# Substitutions in a minibinder against a YbgC/FadM family thioesterase

The target is a YbgC/FadM family acyl-CoA thioesterase from a Myxococcales bacterium. Its site consists of an exposed β-strand edge, a helical surface beside it and the surrounding loops.

Target sequence: MSGAFRSRRSSHAVRVRYADTDQAAVVHHAAYLAFLEAARIEHFRAHGFDYAAFEAATRTGLPVVELRVRYRSPARFDDALEVETSTAAVTRFSMWIEGTVRRGHVVLVESKVRLACVDMGTERPSRLPRELLDACLEPGWEL

Starting minibinder, 65 residues: VVVPLHQLEAVAERAVRELERRGLKSLVYRARVEADGRERPITVRAEADRGTIEVEVEGLAPDIQ

In silico complex, binder last:
């Protein structure tokens, strides 16, 4: 890994609802991305970064600027899923967040999203907030 | 202006459906997404390999890269 850091890790439980599935009770692909987004927001919150409050207070967004997703096996209605979140790579200006959807020890979906920090008014990039880095990385990180 | 995540998700889902519908092993295309009255270019890559489907969507905010 470039830079000196260790990622924090979190897990977020999801029970598949009918609303998450298509007509065959199989989870549609967009639902996984929603599970991963929710888990990412809770991952930030677990160590003190409230994404919604940050956006409102600073007029600075953390858009997803790149998305990679791998669909390995489907989930079905009423499956109990674990969504794991961690940081795969980070610079001063962007970070890759990994997400994994599991049923038991079976990996169903893997994702990476790249977040950047952008002033919403000017659309100019800015450095990732220190608060976000502290929430995602174990203490002692250096970039 | 930031492109909403749901637009990225919709693009990824369409790519998966198109890959499956056409029986393709891979799909690469450029598209544009509208965000807050502006069009942003994107590149979409989708591949199917041994039962796994992989999708990449990138290039949504070129001045951030």
């Amino acid at each position: 890994m470039s830079g000196a850091f260790r990622s924090r890790r979190s897990s977020h439980a999801v029970r598949v609802r009918y609303a998450d599935t298509d007509q065959a009770a199989v989870v549609h692909h967009a639902a996984y991305l929603a599970f991963l987004e929710a888990a990412r927001i809770e991952h930030f919150r677990a160590h003190g970064f409230d994404y919604a409050a940050f956006e409102a207070a600073t007029r600075t967004g953390l858009p997803v600027v790149e998305l990679r997703v791998r669909y390995r096996s489907p989930a079905r209605f009423d499956d109990a899923l674990e969504v794991e979140t961690s940081t795969a790579a980070v610079t001063r200006f962007s970070m890759w967040i990994e997400g994994t959807v599991r049923r038991g020890h079976v990996v169903l979906v893997e994702s990476k999203v790249r977040l950047a920090c952008v002033d919403m008014g000017t659309e100019r990039p800015s450095r990732l907030p220190r608060e976000l880095l502290d929430a995602c990385l174990e203490p002692g990180w250096e970039l | 202006v930031v492109v909403p995540l749901h637009q990225l998700e919709a693009v990824a889902e369409r790519a998966v459906r198109e890959l499956e519908r056409r029986g393709l092993k891979s799909l690469v295309y450029r598209a544009r997404v509208e965000a807050d009255g502006r069009e942003r270019p994107i590149t979409v890559r989708a591949e199917a390999d041994r039962g796994t489907i992989e999708v990449e969507v990138e290039g949504l905010a070129p001045d951030i890269q």

All structures and binding outcomes here are computed predictions, not experimental measurements. Each round applies its substitutions to the running best, initially the starting design, and is compared with it. Substitutions are always in the binder.

## The binder helix and the paired strand

Round 1 is E9W+V57R. In the binder helix, E9 rests against target L33, while V57, in the strand that pairs with the target, shares a backbone hydrogen bond with target L67. The variant is expected to be a much weaker binder, and it has no reliable placement. Either the bulky tryptophan or a charge in place of a small nonpolar side chain could be responsible.

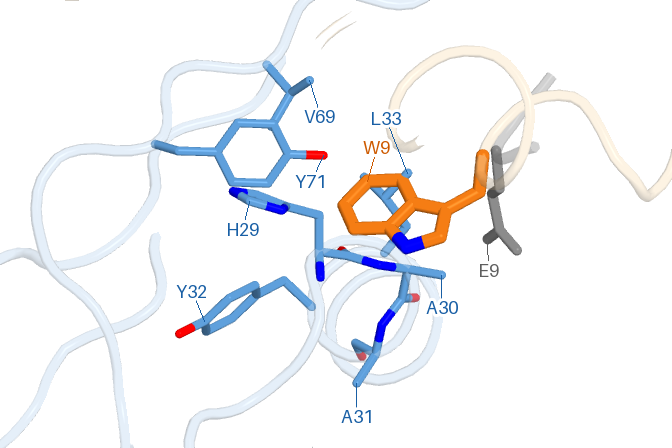
E9W laid onto the earlier pose near target H29, A30, L33 and Y71, with the old side chain gray, the new one orange and target residues blue. Each close-up shows one of several predicted models, with close polar atoms joined by dashes; the description keeps to bonds found in a majority of the models.

Round 2 makes E13R, at a helix position touching target A30. The modelled interaction gets weaker. R13 keeps that contact and adds a salt bridge to target D22, but binder V2 leaves target P63 and binder L5 leaves target E37. Those losses may outweigh the new charge pair.

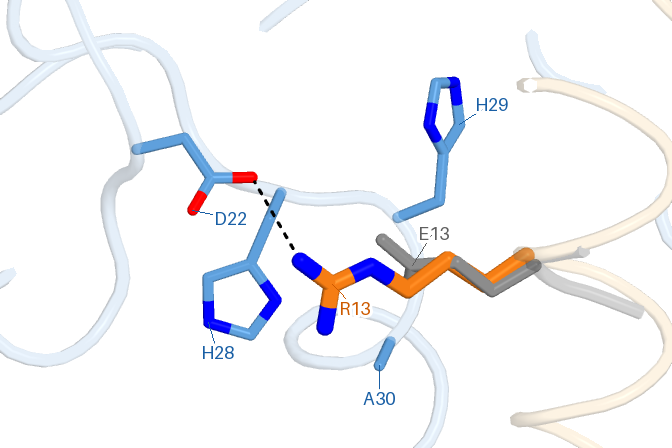
E13R with target D22, H28, H29 and A30.

Round 3 tries V55L, where the valine backbone bonds to that of target V69. This is predicted to impair binding. The pose shifts, and L55 bonds to and leans on target L67 instead. Valine's β-branched shape suits strands and may help hold the original alignment.

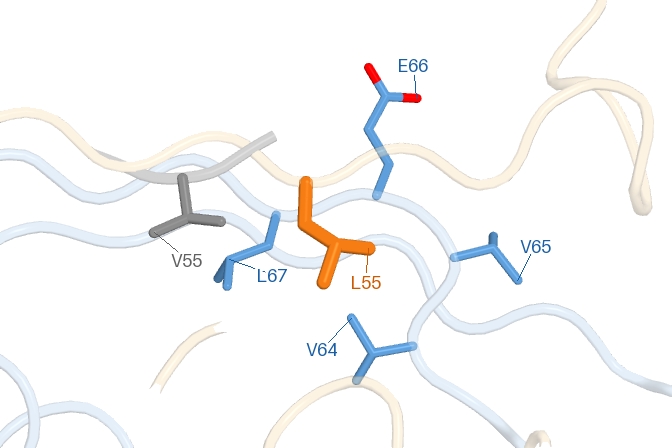
V55L beside target V64 through L67, with the old binder laid onto the new pose.

Round 4 is R40Y+I64L. Binder R40, in another strand, forms a salt bridge with target E123, and I64, in the C-terminal tail, grazes target A116 and P125. The pair is predicted to diminish binding. No dependable pose emerges, so the lost charge pair is only a plausible cause.

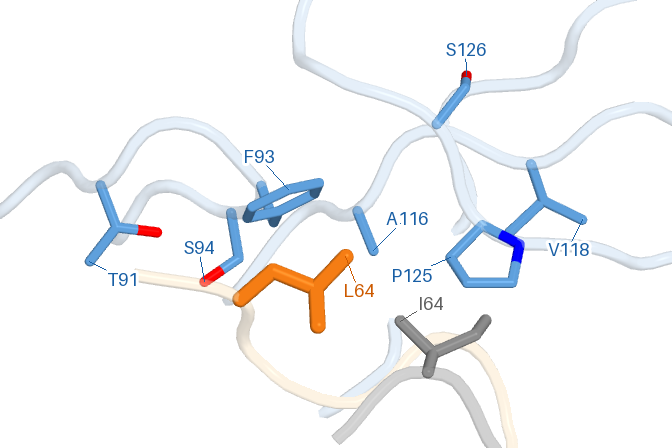
I64L laid onto the earlier pose among target F93, A116, V118 and P125.

Round 5 combines L8I+E20K+R40M. In the helix, L8 contacts target V64 and E20 just reaches target H29, while binder R40 pairs with target E123. The modelled interaction gets much weaker, and the placement becomes uncertain. Removing the arginine is common to this round and the previous one, which suggests a role for it without isolating one.

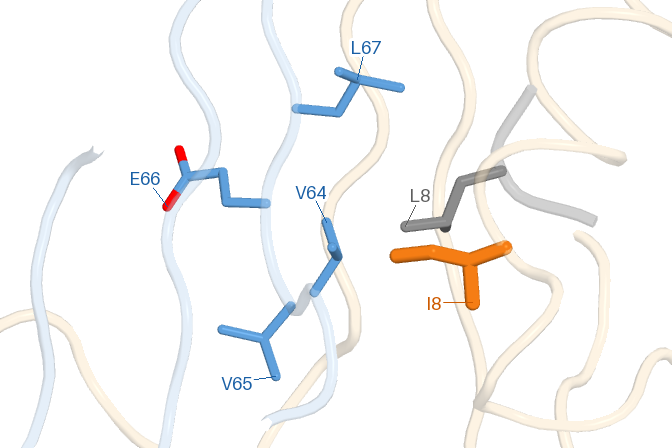
L8I next to target V64, V65, E66 and L67.

Round 6 tests E58P, at a strand glutamate lying against the like-charged target E66. It is predicted to be very harmful, with no trustworthy pose. Proline removes the charge, but it also lacks an amide hydrogen and constrains the backbone, which probably disrupts the paired strand.

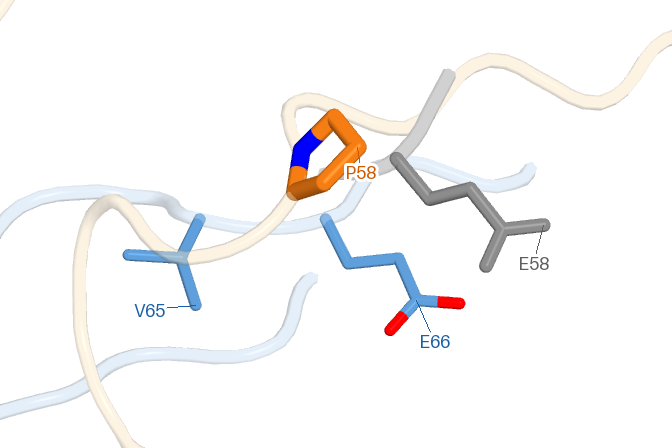
E58P laid onto the earlier pose by target V65 and E66.

Round 7 is L8Y+E13D+V55D. The old residues meet target V64, target A30 and the backbone of target V69, respectively. A far weaker binder is expected, and its position is unresolved. Aspartate is a poor strand former and would bring charge to a nonpolar spot at binder position 55, though the helix substitutions may also contribute.

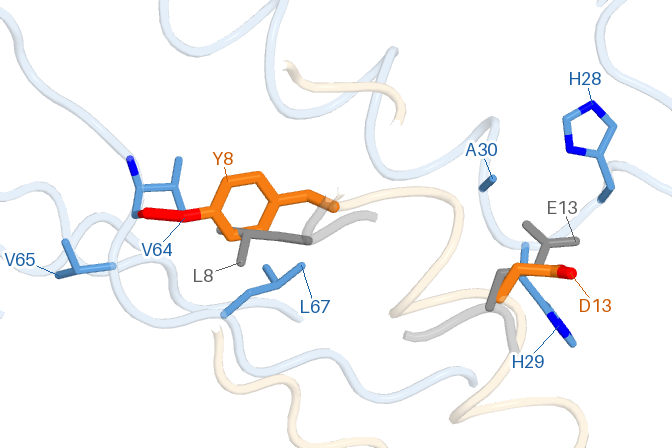
L8Y and E13D with target H29, A30, V64 and L67.

Round 8 is H6Y+E9Y. Binder H6, in the loop before the helix, has no lasting target contact, and E9 touches target L33. The pair is predicted to improve binding and becomes the running best. Y9 lies across target A30, L33 and A34, hydrogen bonding to target E37 and the L33 backbone, and binder E13 gains a bond to the backbone of target H29. Y6 finds no steady partner. The likelier contributor is therefore Y9, whose ring and hydroxyl suit a nonpolar patch with a polar rim, although neither substitution is tested alone.

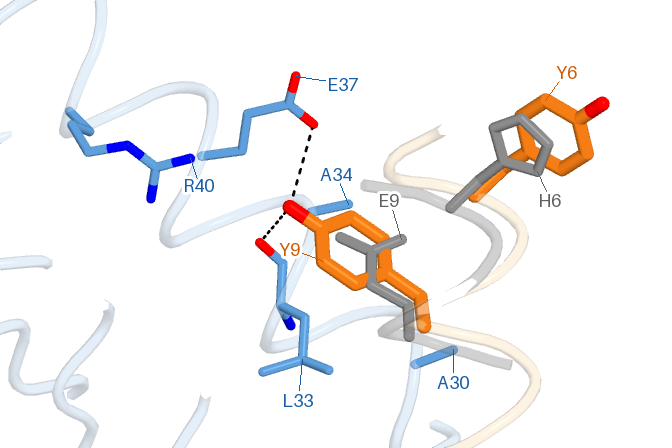
E9Y and H6Y with target A30, L33, A34, E37 and R40.

Round 9 applies Y9K+E56P, replacing the tyrosine on the target helix and a strand glutamate that lies along target R68. Predicted binding is greatly diminished, and the binder cannot be placed reliably. Losing the ring may hurt, as may another proline in the paired strand.

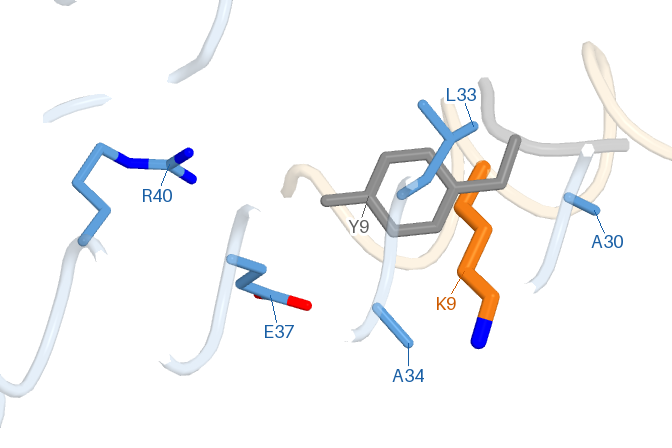
Y9K facing target A30, L33, A34, E37 and R40.

## The binder tail alongside the helix and strand

Round 10 is E56D+L60F+Q65G. Binder E56 contacts target R68, L60 sits on target V64 and V65, and the terminal Q65 brushes target T91, F93 and S94. The set is predicted to be harmful. D56 gains a salt bridge to target R68, but F60 and G65 hold no steady contact, and binder Y9 loses its bond to target E37. The phenylalanine may fit poorly where leucine sat.

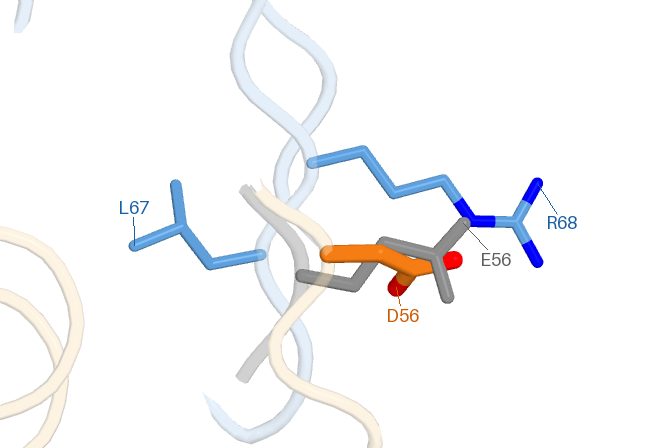
E56D beside target L67 and R68.

Round 11 tries Y9P+I53F. Binder Y9 covers target A30, L33 and A34, and I53 pairs through its backbone with target Y71. The result is expected to be a weaker binder. F53 keeps the pairing and touches target H29 and Y71, while P9 meets target V64 in a shifted pose. The added ring apparently fails to offset a helix proline and the lost tyrosine contacts.

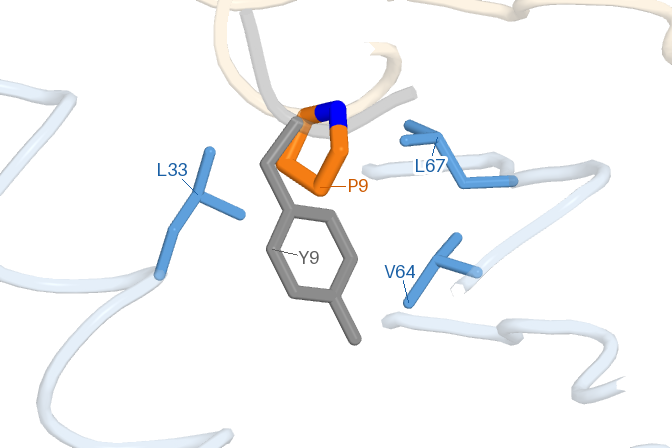
Y9P near target L33, V64 and L67, with the old binder laid onto the new pose.

Round 12 combines S26R+T52I+I64F. Binder S26 has no regular partner, T52 touches target R70 and R72, and I64 now rests on target A116 and P125 with a backbone hydrogen bond to target R114. The set is predicted to be harmless but no real help, so it is not kept. R26 stays unengaged, I52 keeps the same neighbours, and F64 spreads over target V65, A116, V118 and P125. The pose shifts and binder L5 trades target E37 and V64 for P63, so gains and losses may cancel.

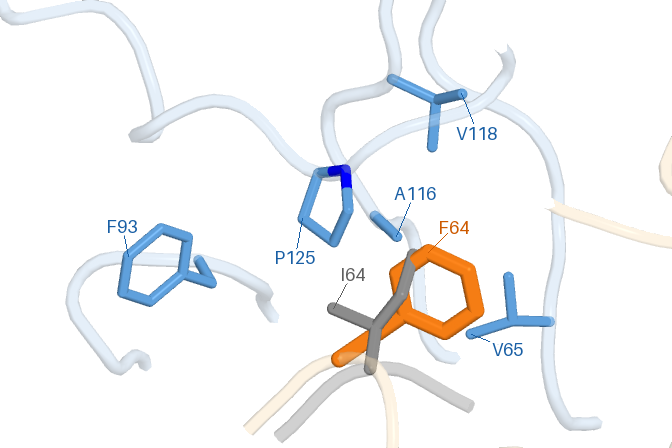
I64F among target V65, F93, A116, V118 and P125.

Round 13 is L5S+Y9V+E13T. Binder L5 touches target E37 and V64, Y9 covers the patch around target L33, and E13 bonds to the backbone of target H29 and A30. The modelled interaction gets far weaker, leaving no credible pose. Shortening all three side chains probably strips too much from this face.

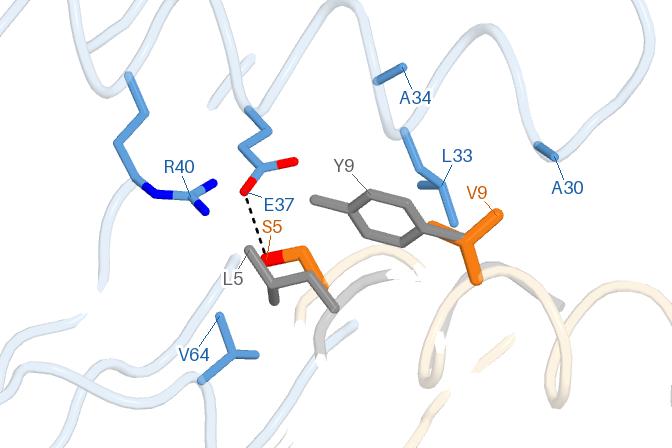
Y9V and L5S with target A30, L33, E37 and V64.

Round 14 makes Q65I, at the terminal residue that lightly meets target T91, F93 and S94. It is predicted to impair binding. I65 finds no stable partner, and binder Y9 exchanges target A34 and E37 for target R40 and L67. The local contacts do not clearly explain the outcome.

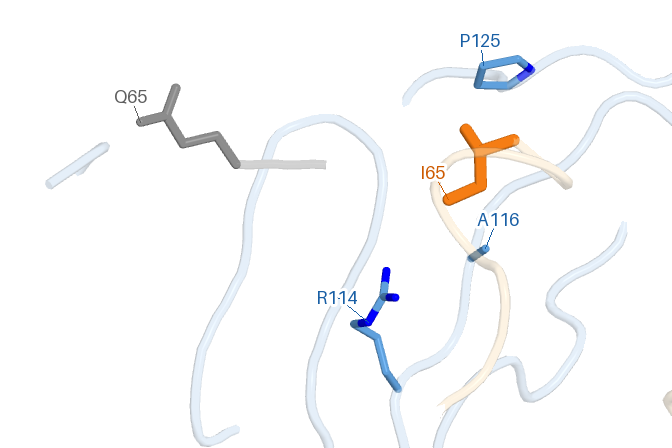
Q65I near target R114, A116 and P125, with the old binder laid onto the new pose.

Round 15 is Y9E+E54D+I64F. Binder Y9 lies on the target helix, E54 forms a salt bridge with target R70, and I64 contacts target R114, A116 and P125. Together these substitutions are predicted to boost binding, and all three join Y6 in the running best.

In a shifted pose, F64 covers target V65, A116, V118 and P125 and makes a backbone hydrogen bond with target S94, while binder L5 and Y6 settle on target P63. D54 keeps the salt bridge. The restored E9 touches target V64 and pairs with target R40, though it is near the like-charged target E37. The phenyl ring plausibly suits its nonpolar surroundings, but it brings no net gain in round 12, so the accompanying substitutions seem to matter.

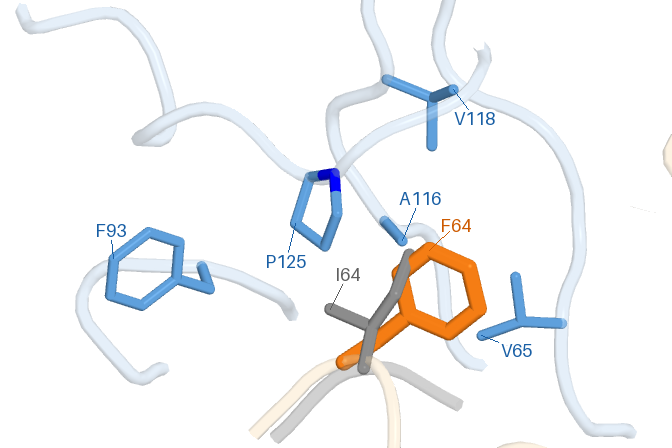
I64F with target V65, F93, A116, V118 and P125.

Round 16 tests E9T+I53M+F64D. Binder E9 meets target R40 and V64, I53 pairs with target Y71, and F64 occupies the patch around target V118. The variant is expected to be a much weaker binder. T9 retains target V64 without the salt bridge, M53 keeps the pairing and adds target H29, and D64 has no persistent contact. A carboxylate in place of a ring on a nonpolar patch is the leading suspect, though not an isolated one.

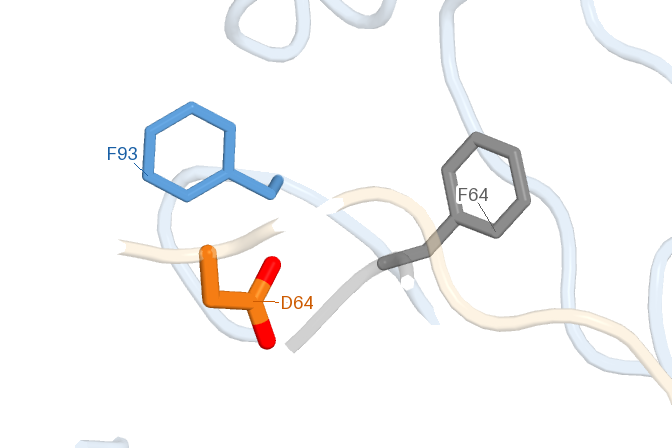
F64D near target F93, with the old binder laid onto the new pose.

## Around target V64 to E66

Round 17 makes E58S, at the strand glutamate that sits against target E66. The modelled interaction gets stronger, and this becomes the running best. S58 still touches target E66, now without a like charge. Serine probably relieves repulsion while preserving the normal backbone that proline could not offer in round 6.

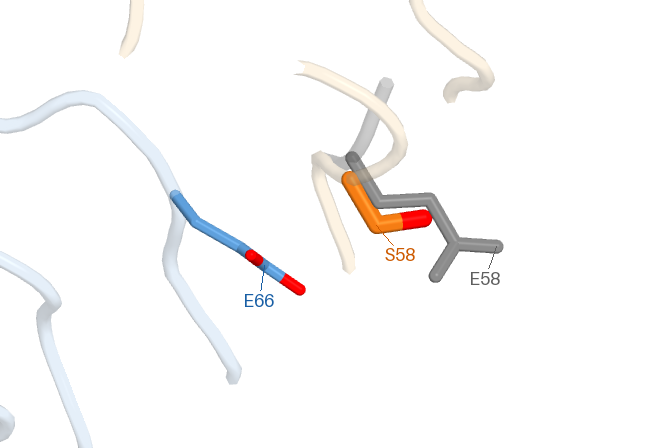
E58S beside target E66.

Round 18 tries L8I, where the helix leucine now contacts target V65. Predicted binding is essentially unchanged, so leucine stays. I8 touches target V64 and V65, while binder L60 loses a backbone hydrogen bond to target R114, perhaps an even trade. This tolerance points toward the other substitutions in round 5, although the pose has since moved.

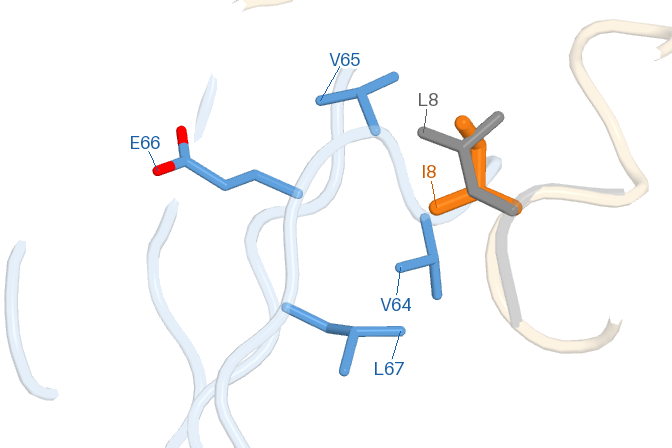
L8I against target V64, V65, E66 and L67.

## The whole interface

The overall best is the round 17 design, which differs from the start by H6Y+E54D+E58S+I64F and is expected to be a much stronger binder.

Final sequence: VVVPLYQLEAVAERAVRELERRGLKSLVYRARVEADGRERPITVRAEADRGTIDVEVSGLAPDFQ

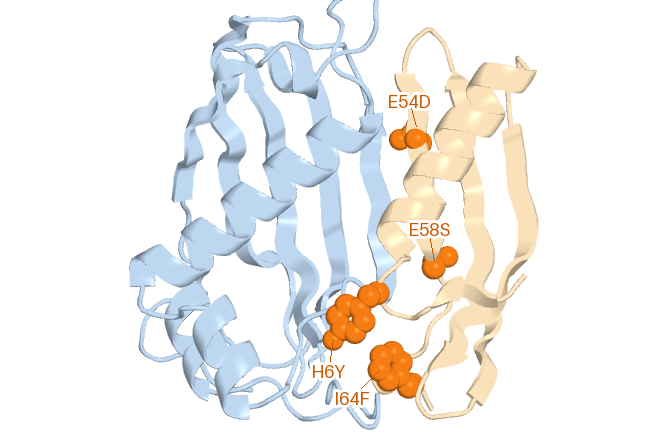
The final complex, with the target pale blue, the binder pale orange and the side chains that differ from the start as orange spheres.

The predictions favor an intact strand pairing, with binder I53, V55 and V57 bonded to the backbones of target Y71, V69 and L67. Nonpolar β-branched side chains suit these positions, and even leucine at 55 is disfavored. On the strand's other face, they favor a small neutral residue at 58 beside target E66, with an acid retained at 54 opposite target R70.

Nonpolar contacts flank the strand. Binder L5 and Y6 cover target P63, L8 and L60 meet target V65, and F64 lies on target V65, V118 and P125. Position 64 appears to want a large hydrophobic side chain, while position 8 accepts leucine or isoleucine. Position 9 depends on the pose, with tyrosine on the target helix in one and glutamate by target V64 in the other.

The predictions argue against proline in the paired strand, arginine at binder position 13 and isoleucine at 65. Less certainly, since these are tested only in combinations, they also disfavor charge at 55, 57 or 64, replacing binder R40, and shrinking positions 5, 9 and 13 together. An added salt bridge is no guarantee of better predicted binding when existing contacts are lost along with it.